The target is a TIGR02444 family protein from Photobacterium, or possibly one domain of it: MQTADSVTLNSQDFWQFSLSHYTQAGVQPACLTLQDSYQGNVNLALLLHWLDTQKVQLSDAELHTLEVSIASSDCRFQQYRAMRKQLKTQLDLSGYKQLLAFELKLEQDQQYVLVTQFNQFNVSPPKVISPSLLTNNLARYCLQQKATVLLSKLQAA

The starting design is a 65-residue minibinder: MSEEQKKYAEGLLEYAEVVKDEEEKKAAIKVIDFIIEISDEEQLKDAAEIYKEFKKEKKKENEAQ

The site is mostly helical. The target's Tyr80, Met83, Leu87, Leu91, Leu99 and Phe102 offer hydrophobic surface, accompanied by polar Gln90 and Gln98 and charged Arg76, Asp92, Lys105 and Asp109. Below, residues numbered 76 or higher are the target's, and the rest are the binder's.

Every structure and binding effect described here is computed, not measured. Each mutant is made from, and compared with, the best design so far, called the incumbent.

## Mutant 1

Gln43, in binder helix 3, only grazes Arg76 and Leu106. What does Q43S do?

Prediction: It is expected to hurt. Such faint contacts do not explain why, though serine may weaken the helix.

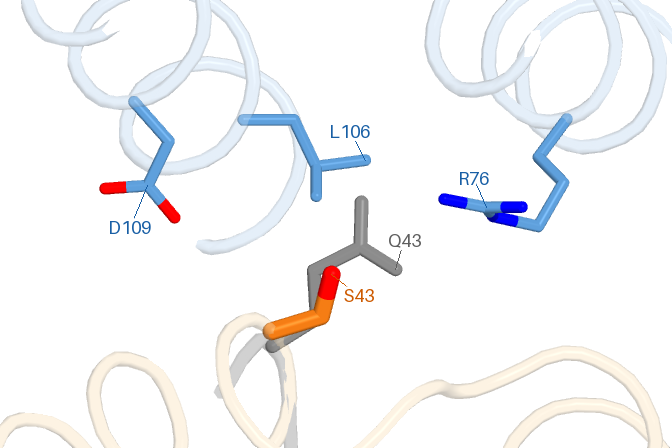
Q43S overlaid on the earlier pose, with the old side chain gray, the new orange, and target Arg76, Leu106 and Asp109 blue. These views use one predicted model apiece and draw its polar contacts as dashes; a bond that most other predictions lack is treated as absent in the text.

## Mutant 2

Lys30 hydrogen-bonds to Gln90, Asp46 rests on Lys105 near Asp109, and Ile50 contacts Phe102 and Lys105. How do K30E, D46N and I50L fare?

Prediction: Together they are damaging. No reliable bound structure emerges, and the blame cannot be divided.

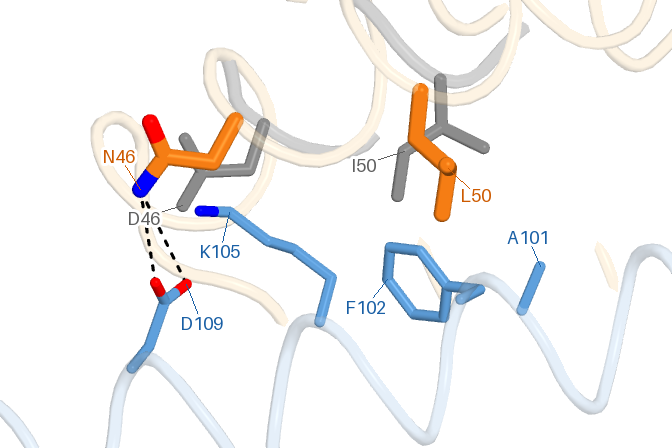
I50L and D46N beside target Phe102, Lys105 and Asp109.

## Mutant 3

Along helix 2, Lys30 meets Gln90, Phe34 covers Gln79, Tyr80 and Met83, and Ile38 touches Tyr80 while its backbone hydrogen-bonds to Arg76. What follows from K30T, F34I and I38F?

Prediction: Binding should suffer greatly. Positions 34 and 38 stay hydrophobic, so shape may matter too.

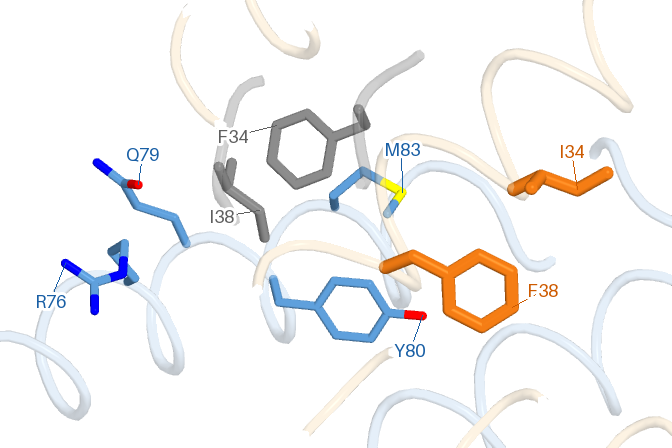
I38F and F34I overlaid near target Arg76, Tyr80 and Met83.

## Mutant 4

Phe34 lies against Tyr80 and Met83, loop residue Ser39 brushes Phe102, and Phe54 in helix 3 contacts Gln98 and Ala101. What about F34K, S39K and F54V?

Prediction: The set is very damaging, plausibly in part because lysine brings charge to a hydrophobic patch.

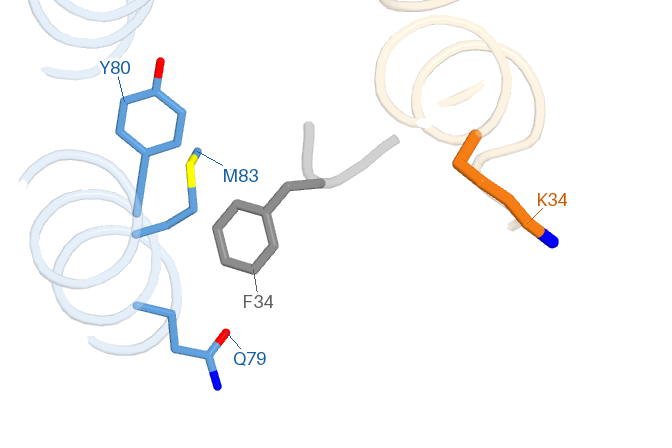
F34K overlaid near target Gln79, Tyr80 and Met83.

## Mutant 5

Ile35 bridges Tyr80 and Phe102, while Tyr51 hydrogen-bonds to Gln98 and Phe54 leans on it. Do I35H, Y51H and F54S help or hurt?

Prediction: They are expected to hurt badly, perhaps by stripping nonpolar surface from both contacting helices.

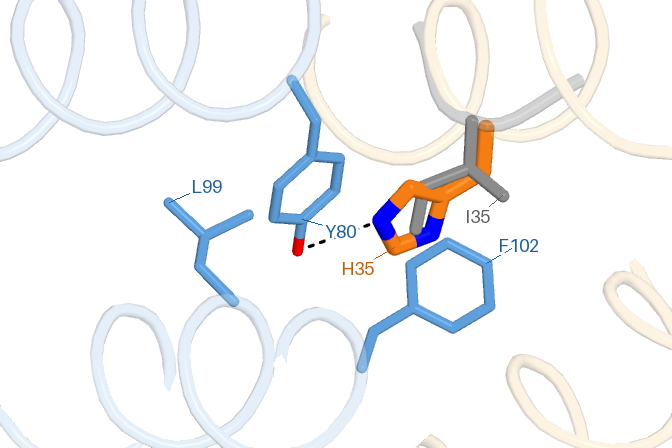
I35H among target Tyr80, Leu99 and Phe102.

## Mutant 6

Asp46 touches Lys105 but shares the negative charge of nearby Asp109. What does D46N do alone?

Prediction: It is damaging, and the binder's placement becomes uncertain. Removing the charge is apparently not enough.

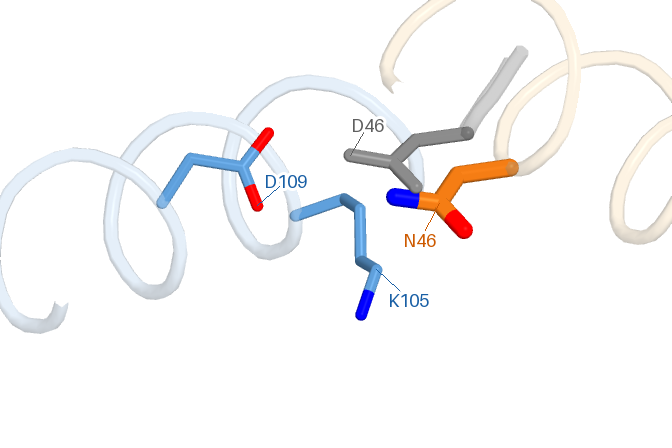
D46N beside target Lys105 and Asp109.

## Mutant 7

Ile38 meets Arg76 and Tyr80, Asp46 meets Lys105, and Phe54 meets Gln98 and Ala101. What comes of I38W, D46N and F54N?

Prediction: Heavy damage is expected. D46N hurts alone; tryptophan may add crowding, and Asn54 may forfeit packing.

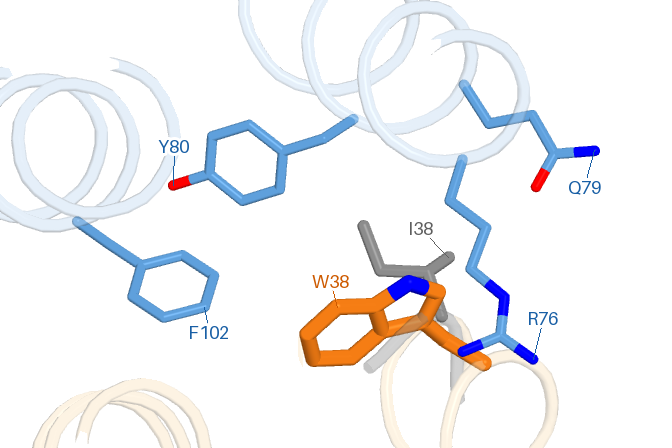
I38W near target Arg76, Tyr80 and Phe102.

## Mutant 8

Phe34 sits on Tyr80 and Met83, loop residue Asp40 forms a salt bridge with Arg76, and Phe54 contacts Gln98. How do F34R, D40E and F54L compare?

Prediction: They should hurt. Arginine on hydrophobic surface is a plausible cause, though it is not isolated.

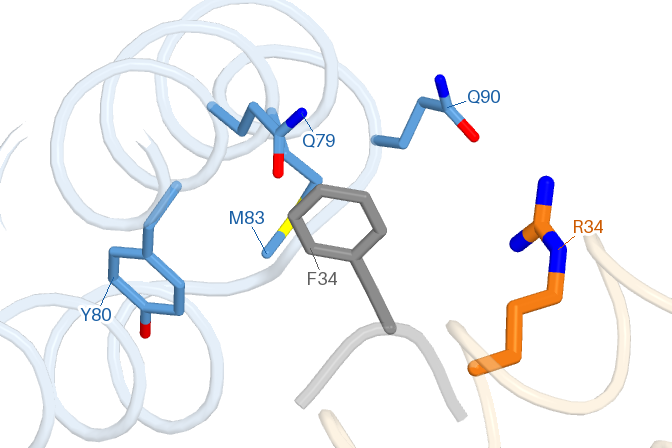
F34R overlaid near target Gln79, Tyr80 and Met83.

## Mutant 9

Glu24 touches the like-charged Asp92, Ile35 contacts Tyr80 and Phe102, and Asp46 rests on Lys105. What happens with E24L, I35T and D46E?

Prediction: This mutant is severely damaging. Threonine may weaken the packing against both rings, and glutamate keeps position 46 negative.

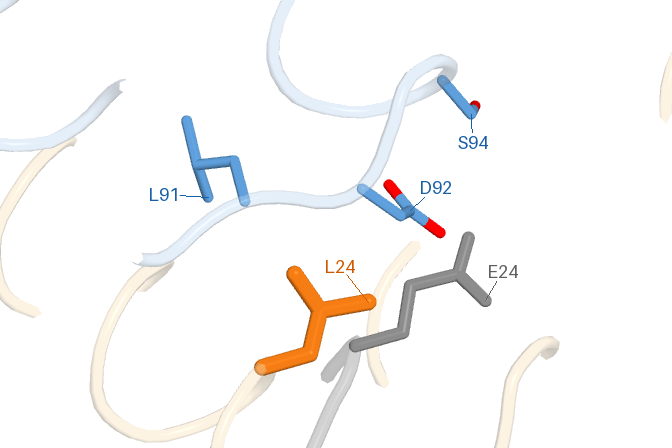
E24L overlaid near target Leu91 and Asp92.

## Mutant 10

Phe34 covers Tyr80 and Met83, Asp40 pairs with Arg76, and Gln43 skims Arg76 and Leu106. What about F34I, D40E and Q43M?

Prediction: They are expected to hurt greatly. Every mutant so far lacking Phe34 loses, suggesting that its ring matters, although it never changes alone.

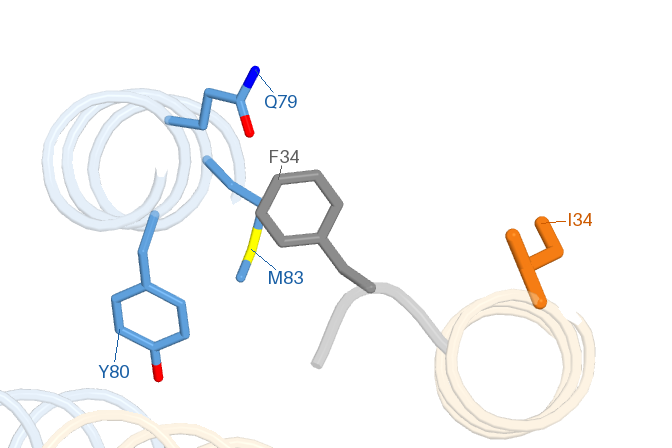
F34I overlaid near target Gln79, Tyr80 and Met83.

## Mutant 11

Leu13 in helix 1 and Glu49 in helix 3 have no lasting target contact, while Asp46 touches Lys105 near Asp109. What do L13F, D46Y and E49K bring?

Prediction: They are highly advantageous, and all three enter the new incumbent. Tyr46 lies against Lys105, and the binder shifts. Glu42 gains a salt bridge to Lys105, though it nears Asp109, and Gln43 hydrogen-bonds to Asp109. Ile50 leaves Lys105 and Phe54 leaves Ala101. The new polar pairings may outweigh these losses.

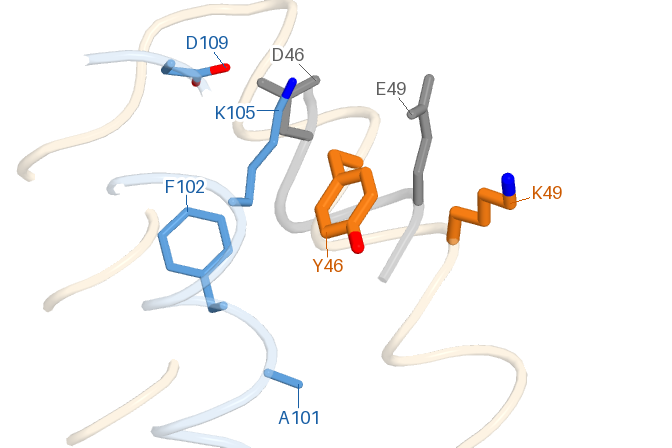
D46Y and E49K with target Phe102, Lys105 and Asp109.

## Mutant 12

Tyr46 now rests on Lys105. What if Y46D restores the aspartate?

Prediction: The reversal is very damaging. The binder shifts, Asp46 holds no stable contact, and the Glu42 and Gln43 pairings vanish. Phe13 and Lys49 apparently cannot sustain the gain by themselves.

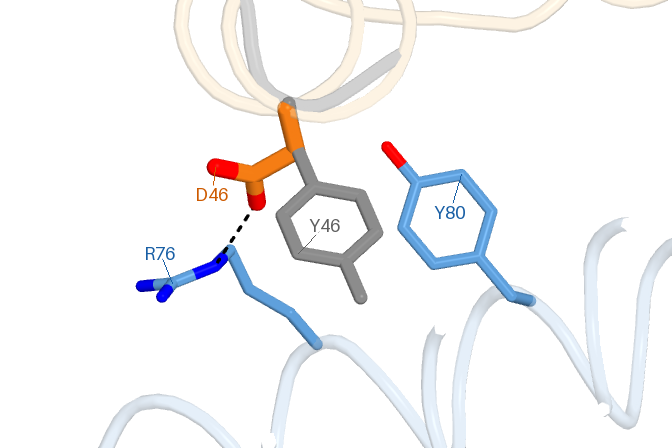
Y46D, with the old binder overlaid on the new pose, and target Arg76 and Tyr80.

## Mutant 13

Phe34 and Ile38 share Tyr80, Ile38 also holds Arg76, and Asn62 has no regular target partner. How do F34K, I38L and N62L fare?

Prediction: They should hurt badly. No dependable pose results, and losing the Phe34 ring is again a suspect.

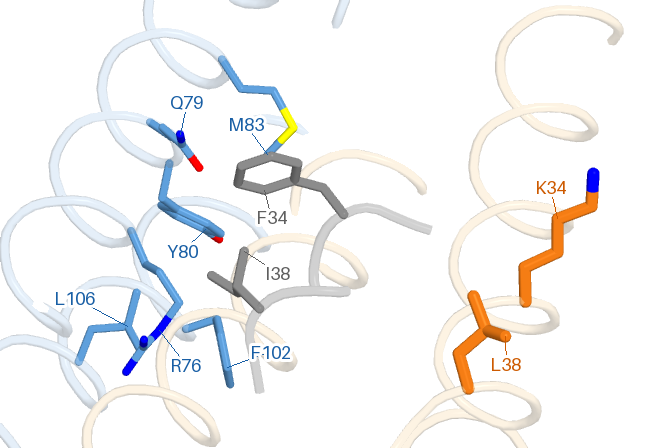
F34K and I38L overlaid near target Arg76, Tyr80 and Met83.

## Mutant 14

Glu24 lies near Asp92, Ala27 touches Leu91, and Phe54 touches Gln98. What results from E24W, A27R and F54A?

Prediction: The combination is damaging. Yet Trp24 reaches Leu91, Arg27 contacts Leu87 and hydrogen-bonds to Gln90, and Ala54 still meets Gln98. These contacts leave the loss unexplained.

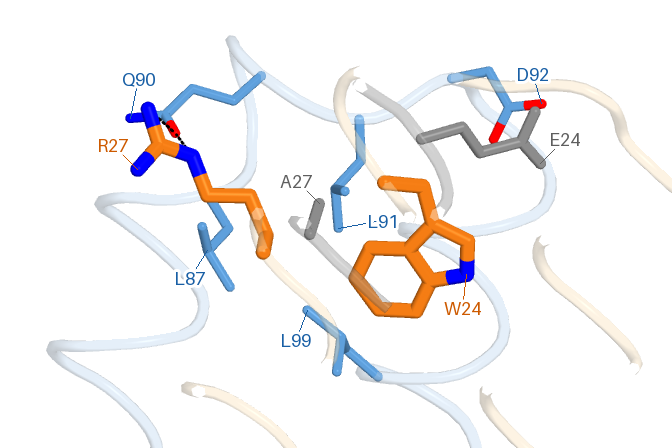
A27R and E24W beside target Leu87, Gln90 and Leu91.

## Mutant 15

Ala28, in helix 2, makes no consistent target contact. What does A28L do?

Prediction: It is expected to help, and it joins the incumbent. Leu28 and Glu24 reach Leu91, Ala27 meets Leu87, and Val31 meets Met83, although Tyr15 loses its hydrogen bond to Gln98. The longer side chain probably extends the hydrophobic interface.

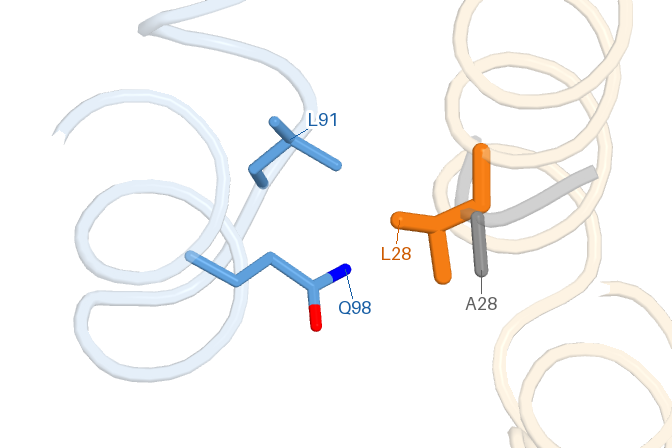
A28L with target Leu91 and Gln98.

## Mutant 16

Glu24 touches Leu91 near Asp92, Ala27 touches Leu87, and Gln43 contacts Phe102 and hydrogen-bonds to Asp109. What about E24H, A27L and Q43R?

Prediction: They are strongly damaging, with no trustworthy pose. Larger residues may crowd position 27 or disrupt the hydrogen bond at 43.

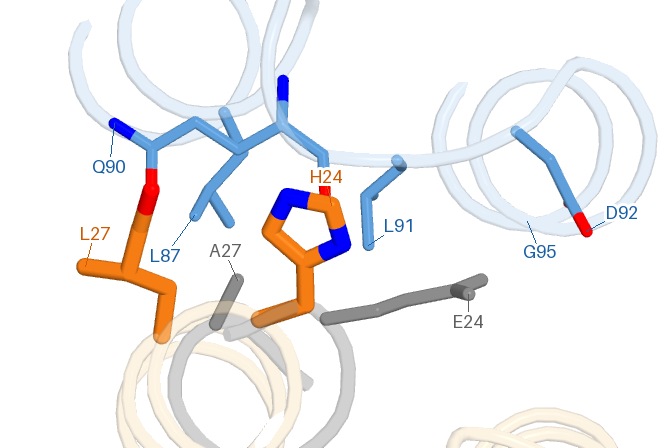
E24H and A27L near target Leu87, Leu91 and Asp92.

## Mutant 17

Gly11 and Leu12 in helix 1 lack persistent target contacts, while Val31 touches Met83 and Leu99. Do G11E, L12M and V31A help or hurt?

Prediction: They are advantageous, and all three are carried forward. Ala31 keeps Leu99, Lys30 takes over Leu87 from Ala27, Glu24 touches Asp92, and Tyr15 regains its hydrogen bond to Gln98. Glu11 and Met12 stay off the interface. Replacing glycine may steady helix 1, or the smaller Ala31 may let helix 2 settle.

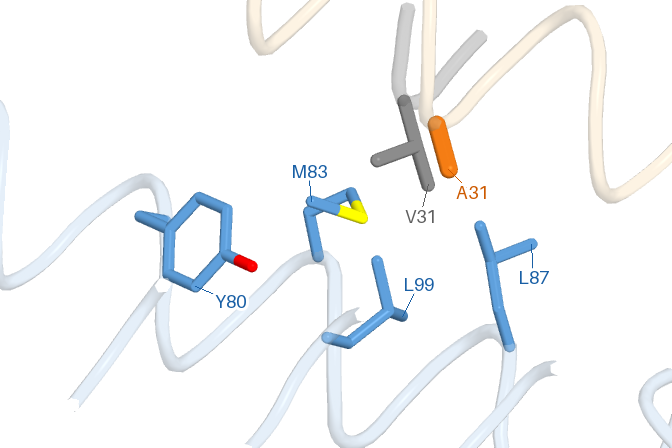
V31A among target Met83, Leu87 and Leu99.

## Mutant 18

Glu11 and Met12 have no regular target partners, and Tyr46 contacts Lys105. What follows from reverting them with E11G, M12L and Y46D?

Prediction: This is expected to hurt greatly. Asp46 touches Lys105 close to Asp109, and Glu42 loses its salt bridge. Given mutant 12, aspartate could account for the damage, leaving the role of helix 1 unresolved.

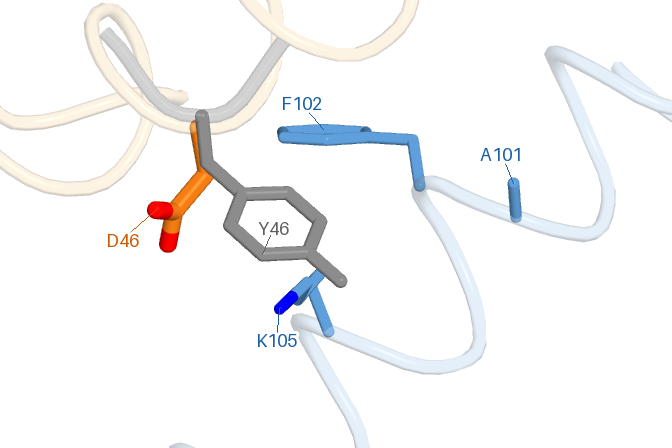
Y46D beside target Ala101, Phe102 and Lys105.

## Mutant 19

Tyr46 lies against Lys105. What happens when Y46A removes its ring?

Prediction: The substitution is tolerated, with about the same result, and the incumbent keeps Tyr46. Ala46 still touches Lys105, and Tyr15 gains a hydrogen bond to Ser94. The ring seems dispensable. Tyrosine and alanine may both work because they are uncharged and suit a helix better than aspartate or asparagine.

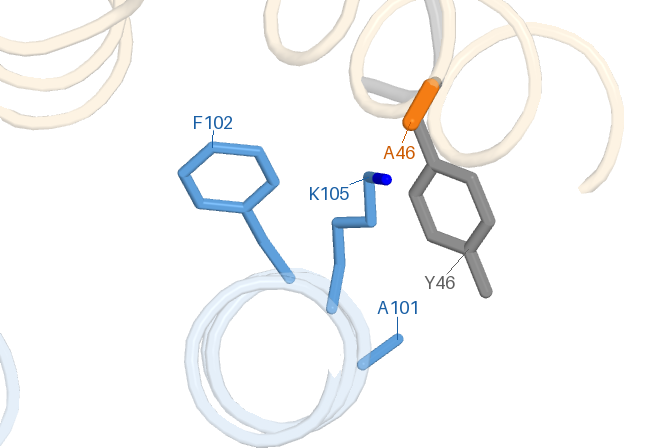
Y46A beside target Ala101, Phe102 and Lys105.

## What the predictions favor

The best design is mutant 17, which carries G11E, L12M, L13F, A28L, V31A, D46Y and E49K and is predicted to bind far better than the start: MSEEQKKYAEEMFEYAEVVKDEEEKKALIKAIDFIIEISDEEQLKYAAKIYKEFKKEKKKENEAQ

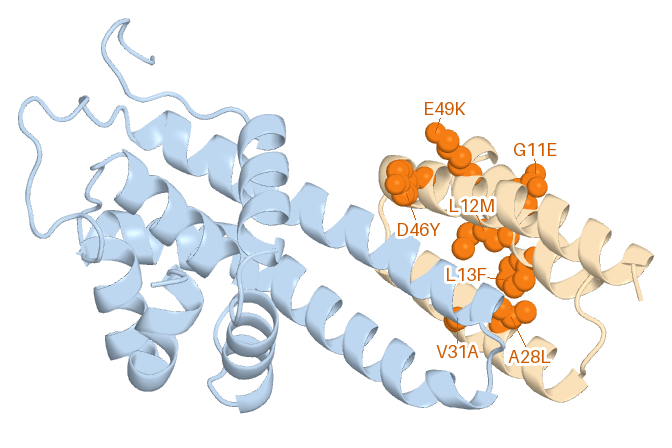
The final complex, with the target pale blue, the binder pale orange, and side chains that differ from the start as orange spheres.

The predictions favor a hydrophobic face on binder helices 2 and 3. Leu28 meets the target's Leu91, Phe34, Ile35 and Ile38 surround Tyr80, and Ile35, Ala47 and Ile50 cover Phe102. Alanine suffices at 27 and 31, while aromatic Tyr15, Tyr51 and Phe54 gather around Gln98. Of these, only Leu28 is tested alone.

At the charged edge, they favor Glu42 paired with Lys105, Gln43 hydrogen-bonded to Asp109, and tyrosine or alanine at 46. The clearest things to avoid are aspartate or asparagine at 46 and serine at 43. Combined substitutions also argue, less directly, against replacing Phe34 or Phe54, making position 35 polar, reshaping Ile38 or enlarging Ala27.